# A nanobody against a Gemmatimonadota STAS/SEC14 domain protein

The starting design was a nanobody that sat mainly through its CDR3 on a STAS/SEC14 domain-containing protein from a Gemmatimonadota bacterium. All structures were computed, and each effect came from comparing predicted interfaces rather than from measurement.

Target: MPFVTIYRPDGVFLGTGSGVITAEQWIEEAKKLYADPRFVEPTRVLWDLRDATFEWPGTSLDAEVEFVRPERTQGRGRVATVVSTDLAFGVGRMFALKASQLEFEARVFREWAPAVEWIEEEF

Starting nanobody, numbered sequentially: QVQLQESGGGLVQAGGSLRLSCAASGGTFSRYDMGWFRQAPGKEREFVAASVAFSDTTYYADSVRGRFTISRDNAKNTVYLEMNSLKPEDTAVYYCAAVKYLTRSVYNPRDWAFWGQGTQVTVSS

Computed backbone of the complex, before any changes:
Amino acid sequence: MPFVTIYRPDGVFLGTGSGVITAEQWIEEAKKLYADPRFVEPTRVLWDLRDATFEWPGTSLDAEVEFVRPERTQGRGRVATVVSTDLAFGVGRMFALKASQLEFEARVFREWAPAVEWIEEEF
Amino acid sequence: QVQLQESGGGLVQAGGSLRLSCAASGGTFSRYDMGWFRQAPGKEREFVAASVAFSDTTYYADSVRGRFTISRDNAKNTVYLEMNSLKPEDTAVYYCAAVKYLTRSVYNPRDWAFWGQGTQVTVSS
Repeated sequence: MPFVTIYRPDGVFLGTGSGVITAEQWIEEAKKLYADPRFVEPTRVLWDLRDATFEWPGTSLDAEVEFVRPERTQGRGRVATVVSTDLAFGVGRMFALKASQLEFEARVFREWAPAVEWIEEEF
Repeated sequence: QVQLQESGGGLVQAGGSLRLSCAASGGTFSRYDMGWFRQAPGKEREFVAASVAFSDTTYYADSVRGRFTISRDNAKNTVYLEMNSLKPEDTAVYYCAAVKYLTRSVYNPRDWAFWGQGTQVTVSS
């Protein structure tokens, strides 16, 4: 499994992805996180994907659209994703645009420190 | 932001023992991953040991495993490095480091956010 996720007692869900992954694989892992009973608003999710390479064109962006359907509203929340490749940055930006409709902020970052700073801001 | 201050360095005979302390202030100590690094003259800063926040998990460089022990005292906001069976090659400036949300391997100094000033350890013949 190219992903590792943990729930931290301080209220941050921390995920790490590595190796060659698809956007669909990442979305499936995120769904498991959102189903965790400890995932309650306001939510803070921090993804470290700096050591991951997104495989394209084997990735369907249509799956990402279906993931953010309105009935999956989580309440107030933040998802920070940190990446090192332009392809991963583009995937993250598309996810952020779709998430904005759900009182759910998603941002993609190229560096760790700004992501942590943002995830820790008060709601 | 957390501030770190090392102490306990000094001169010690080979085979001896020394305890380093790193006092943390200006933050919630229990939320930080804590680590020790060292830098010998002319060498890069290298990983020694780490203690993961909210966990009993500890990590050690192979060169110190079995000789050094990292531990925490939450009541004192302090992390310790117990160094036993010291060798001349352990001579270095020892740095305390801290970060939140450690996700990568412990070995790279670039993944650690806050650093102390360092304390000198010298192990003589």

The binder's Y101 lay between the target's strands (R8, V12, L14, L46) and a helix (V116, E120). Binder K100 paired with target E120, T103 hydrogen-bonded to target D48, and R104 paired with target D51, close to the like-charged R50. Outside CDR3, binder R31 and F54 met the target's R8–D10 stretch.

## Trial 1: K100R/T103S/A113L

Together, K100R/T103S/A113L were predicted to bind better, and this design became the current lead. Lysine 100 had paired only with target E120, whereas arginine, with its broader charged group, bridged both D10 and E120. Serine 103 kept the hydrogen bond to target D48 and added a backbone bond to T16, while the new leucine only grazed the target's helix. No swap could be credited alone.

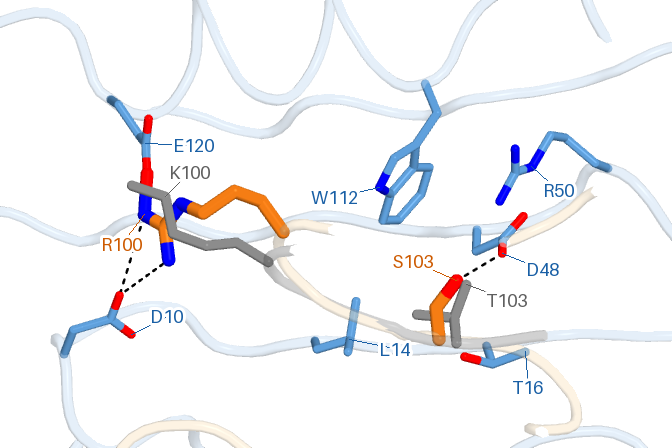
T103S and K100R near target D10, D48 and E120, with old side chains gray, new ones orange and target residues blue. The close-ups each come from a single predicted structure, whose polar contacts are dashed; the text counts only contacts that most of the models share.

## Trial 2: V99F/L102W/S103Y

V99F/L102W/S103Y was expected to hurt badly, and the variant could not be placed reliably. Binder V99 and L102 had only skimmed the target, but S103 had fitted against target L14, D48 and W112. Three added aromatic side chains may have crowded the loop.

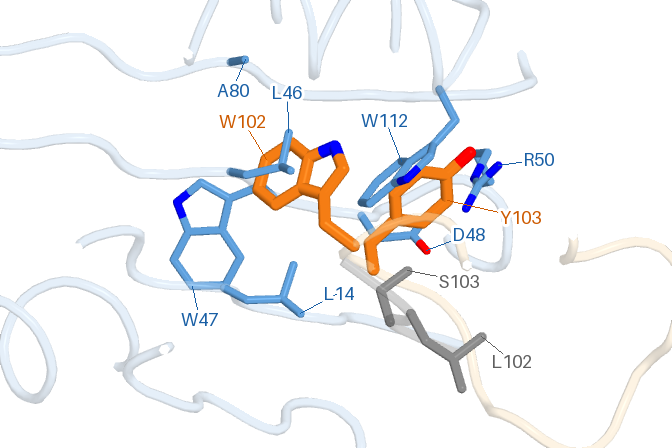
S103Y and L102W, laid onto the earlier pose, near target L14, D48 and W112.

## Trial 3: R31Y/Y101N/S103M

Predicted binding was far worse with R31Y/Y101N/S103M, which gave no dependable pose. Binder R31 had by then become marginal, but Y101 had covered target V12, L46 and V116. Small, polar asparagine probably could not fill that space, and methionine removed the hydroxyl at 103.

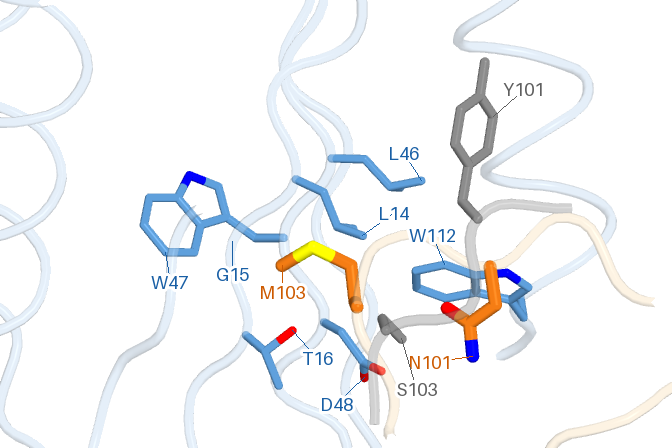
Y101N and S103M, laid onto the earlier pose, near target L14, L46 and D48.

## Trial 4: V99Y/S103Y

V99Y/S103Y left predicted binding about the same, and the current lead stayed. The pose shifted. Tyrosine 99 reached much more of the target's helix than valine had, lying on W112, A113 and V116, while tyrosine 103 traded the serine's hydrogen bonds for contact with target I6. Gains and losses may have cancelled.

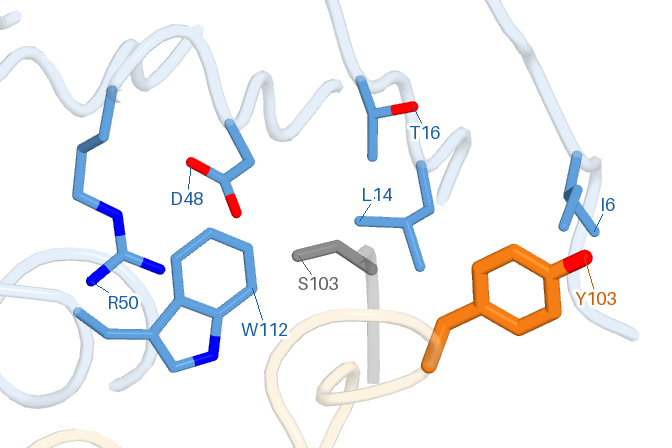
S103Y near target I6, T16 and D48.

## Trial 5: F54T/V99Y/R104A/L113F

With F54T/V99Y/R104A/L113F, the nanobody was predicted to bind much worse and found no clear placement. Alanine could not keep the salt bridges from binder R104 to target D48 and D51, and threonine removed the ring resting on target P9 and D10. Either loss could have mattered.

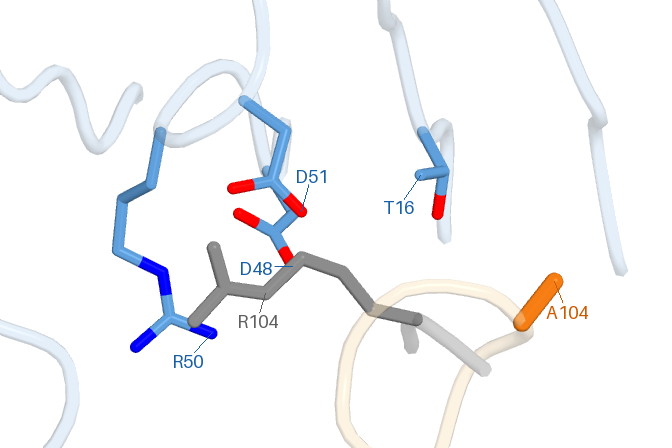
R104A near target D48, R50 and D51.

## Trial 6: D33N/F54Y/R100Q/Y101G

A large loss was predicted for D33N/F54Y/R100Q/Y101G, and the pose became uncertain. The swaps neutralized binder D33, which had paired with target R8, and R100, which had paired with target D10 and E120. Glycine also removed the central ring, so several likely anchors went at once.

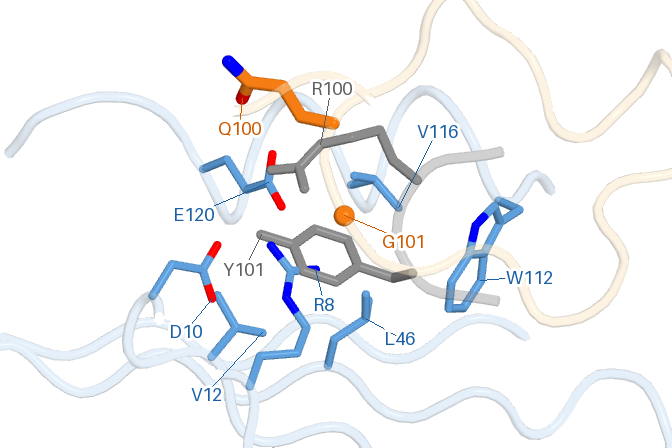
Y101G and R100Q near target D10, V12 and E120.

## Trial 7: A53S/F54T/Y101F/S103T

A53S/F54T/Y101F/S103T was expected to hurt severely, leaving no trustworthy pose. Phenylalanine kept a ring at 101 but lacked the hydroxyl available for bonding to target D10 and E120, and position 54 again lost its ring. Threonine 103 seemed a less likely cause, having fitted in the starting design.

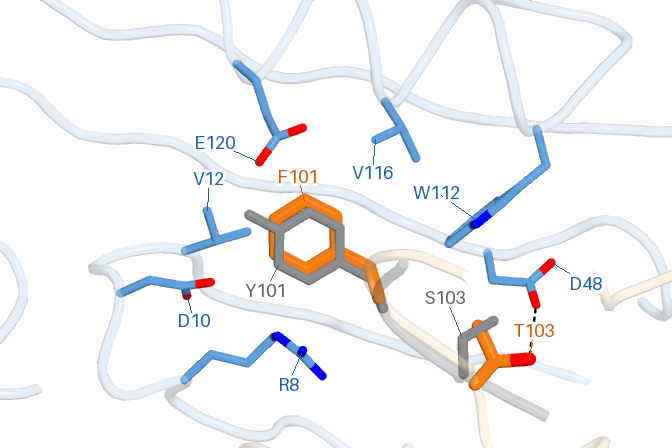
Y101F and S103T near target D10, D48 and E120.

## Trial 8: V99I/R100Q/Y101F

The prediction for V99I/R100Q/Y101F was much worse binding, with the placement unresolved. Isoleucine only slightly enlarged a peripheral side chain. The other swaps removed the charge and the hydroxyl facing target D10 and E120, suggesting that this acidic pair needed polar partners.

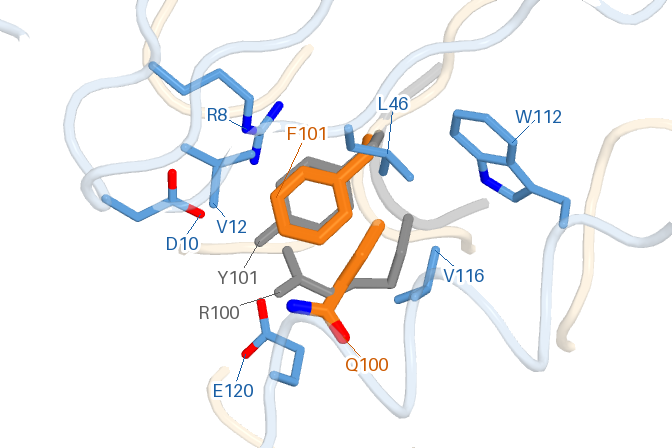
Y101F and R100Q near target D10, V116 and E120.

## Trial 9: D33L/L102F/R104S/D111N

D33L/L102F/R104S/D111N was predicted to bind far worse and could not be positioned with confidence. Binder L102 and D111 had made only faint contact. The more evident costs were the salt bridges from D33 to target R8 and from R104 to target D48 and D51, which leucine and serine could not form.

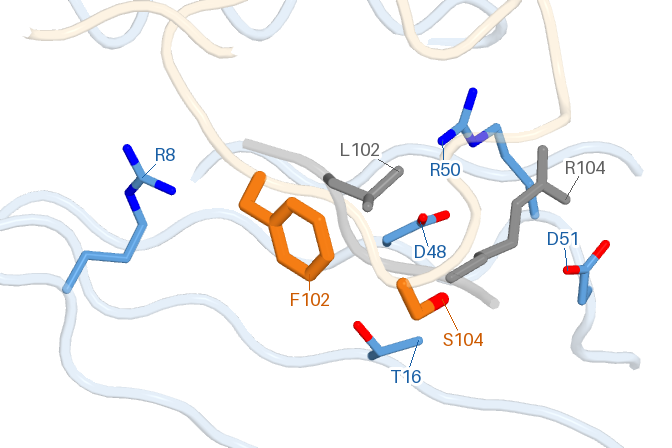
R104S and L102F near target R8, D48 and D51.

## Trial 10: F54L/Y101E/D111S/L113Y

F54L/Y101E/D111S/L113Y was expected to hurt greatly, and no convincing pose emerged. Glutamate 101 would have brought a negative charge into a partly hydrophobic site bordered by target D10 and E120. That mismatch was a plausible cause, though the other swaps may have contributed.

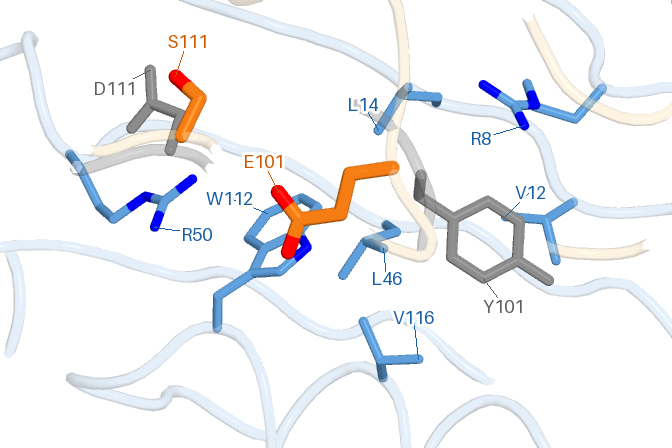
Y101E and D111S, laid onto the earlier pose, near target V12, L46 and R50.

## Trial 11: S55D/S105Q

S55D/S105Q was expected to help, and both swaps were carried into the current lead. Neither serine had touched the target steadily. Aspartate 55 stayed clear too, and glutamine 105 only brushed target D48, R50 and D51. Elsewhere, binder V99 gained target V116, and the backbone bond involving R100 moved from target W112 to R8. The benefit may have been indirect, as the swapped residues' contacts did not explain it.

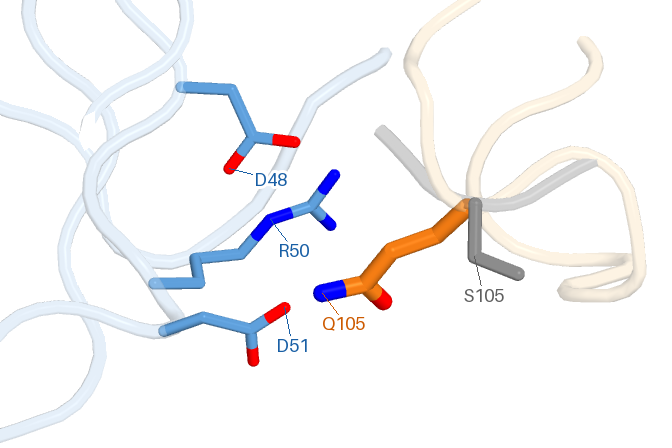
S105Q near target D48, R50 and D51, with the old binder laid onto the new pose.

## Trial 12: T57S/V99I

The pair T57S/V99I was predicted to bind far worse. Position 57 made no lasting contact with either side chain, and isoleucine 99 leaned on target W112 where valine had met V116. Binder F54 lost target D10 and L113 lost target E117, but other contacts formed, leaving the size of the drop unexplained.

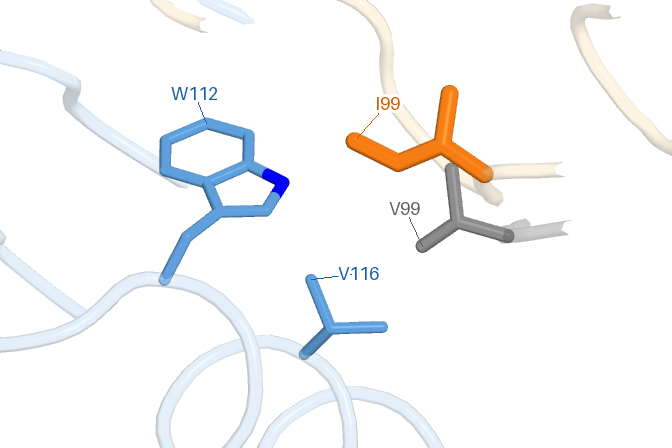
V99I near target W112 and V116.

## Trial 13: T58I/V99I/Y101W/R110K

Better binding was predicted for T58I/V99I/Y101W/R110K, which became the current lead. Tryptophan 101 kept the tyrosine's contacts, extended to target L14 and I119, and hydrogen-bonded to D10. Its larger ring system, which still carries a hydrogen-bond donor, plausibly suited this greasy site with an acidic rim. Isoleucine 99 now rested on target A113 and V116, lysine 110 gave up the arginine's salt bridge to target E111, and position 58 stayed out of contact. No single swap was isolated.

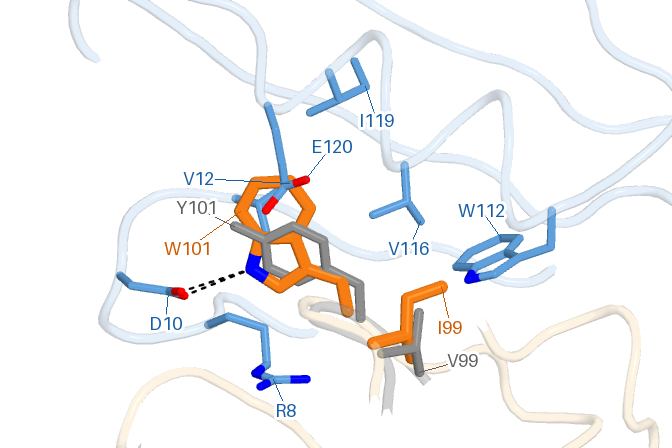
Y101W and V99I near target D10, V116 and I119.

## Trial 14: I99D/L102F/S103T

I99D/L102F/S103T was expected to hurt heavily, with no reliable pose. Aspartate put a charge where isoleucine had covered the nonpolar target residues A113 and V116, probably a poor exchange. The other swaps added bulk near target W112.

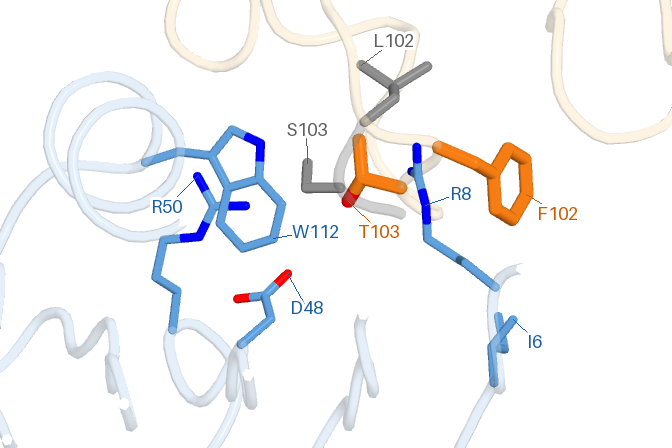
S103T and L102F near target R8, D48 and W112.

## Trial 15: S103R/Q105G

Much worse binding was predicted for S103R/Q105G, and its placement was uncertain. Binder S103 had rested on target W112, where a long arginine might have been cramped or repelled by nearby R50. Glycine replaced a lightly touching glutamine and may have loosened the loop.

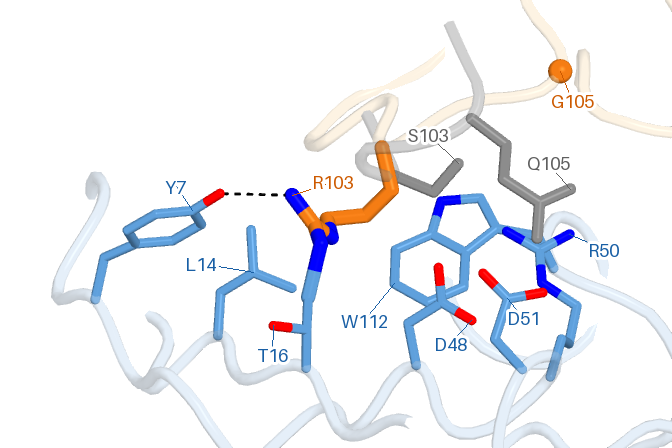
S103R and Q105G near target D48, R50 and W112.

## Trial 16: W101Y/Q105T

W101Y/Q105T was predicted to bind worse. Tyrosine met the same target residues as tryptophan and kept its hydrogen bonds, while threonine 105 stayed as peripheral as glutamine. The contacts did not explain the loss. Tryptophan may have filled the site more fully, but the second swap left that unproven.

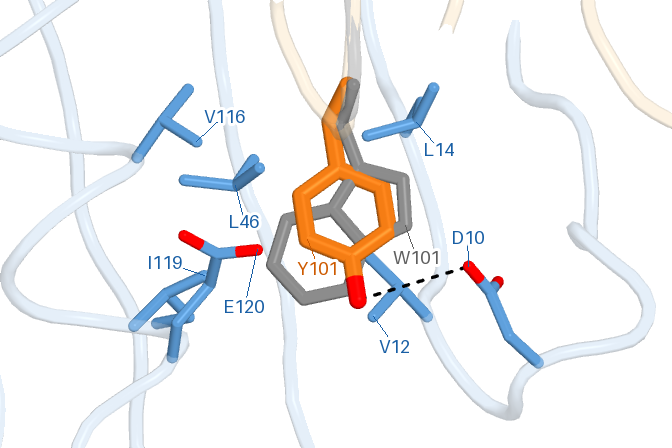
W101Y near target D10, L46 and I119.

## Trial 17: R100K/S103Y

Combined, R100K/S103Y were expected to hurt sharply and yielded no credible pose. Lysine kept the charge but perhaps could not span target D10 and E120 as arginine had, and tyrosine put a large ring beside target W112. Each had been accommodated in a different earlier design, so context probably mattered.

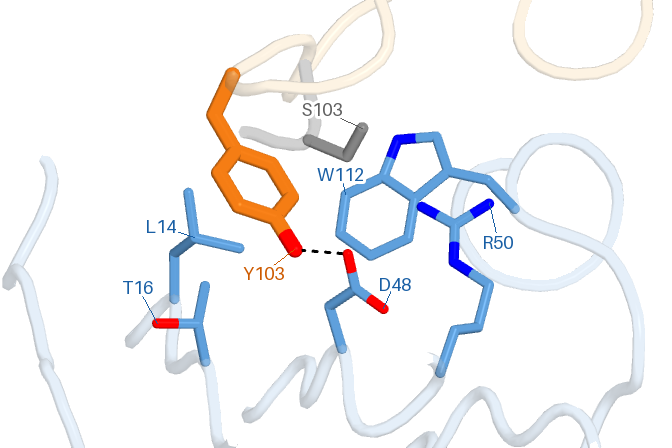
S103Y near target L14, D48 and W112.

## The final design and what the target wants

The best design came from trial 13 and carried S55D/T58I/V99I/R100R/Y101W/T103S/S105Q/R110K/A113L. It was predicted to bind far better than the start, with moderate confidence in its interface.

Final nanobody: QVQLQESGGGLVQAGGSLRLSCAASGGTFSRYDMGWFRQAPGKEREFVAASVAFDDTIYYADSVRGRFTISRDNAKNTVYLEMNSLKPEDTAVYYCAAIRWLSRQVYNPKDWLFWGQGTQVTVSS

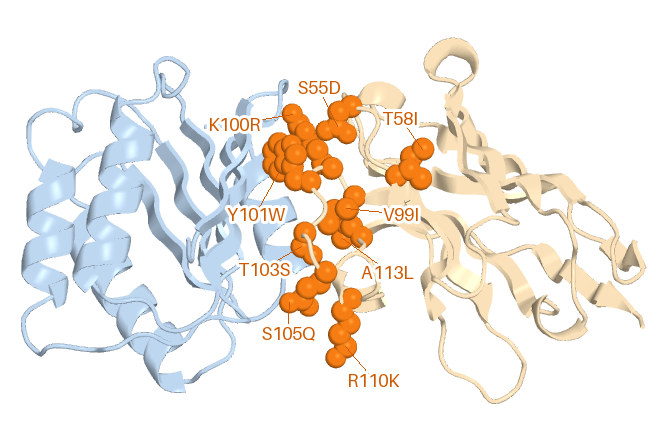
The whole final complex, with the target pale blue, the binder pale orange and side chains that differ from the start as orange spheres.

The predictions favored a large aromatic with a hydrogen-bond donor at binder position 101, preferably tryptophan, over target V12, L14, L46, V116 and I119. Beside it they favored arginine 100 to span target D10 and E120, a hydrophobic residue at 99 against the helix, and a small serine at 103 by target W112. Around that core, binder D33 paired with target R8, F54 covered target P9 and D10, D111 paired with target R50, and L113 lay on target A113 and E117. Binder R104 was retained throughout the leads, though it ended up against target T16.

The predictions argued against shrinking or charging 101, removing its donor, placing an acid at 99, or neutralizing 33, 100 or 104. Bulk at 102 or 103 usually accompanied large predicted losses. Because swaps always came in groups, these preferences remained inferences about combinations.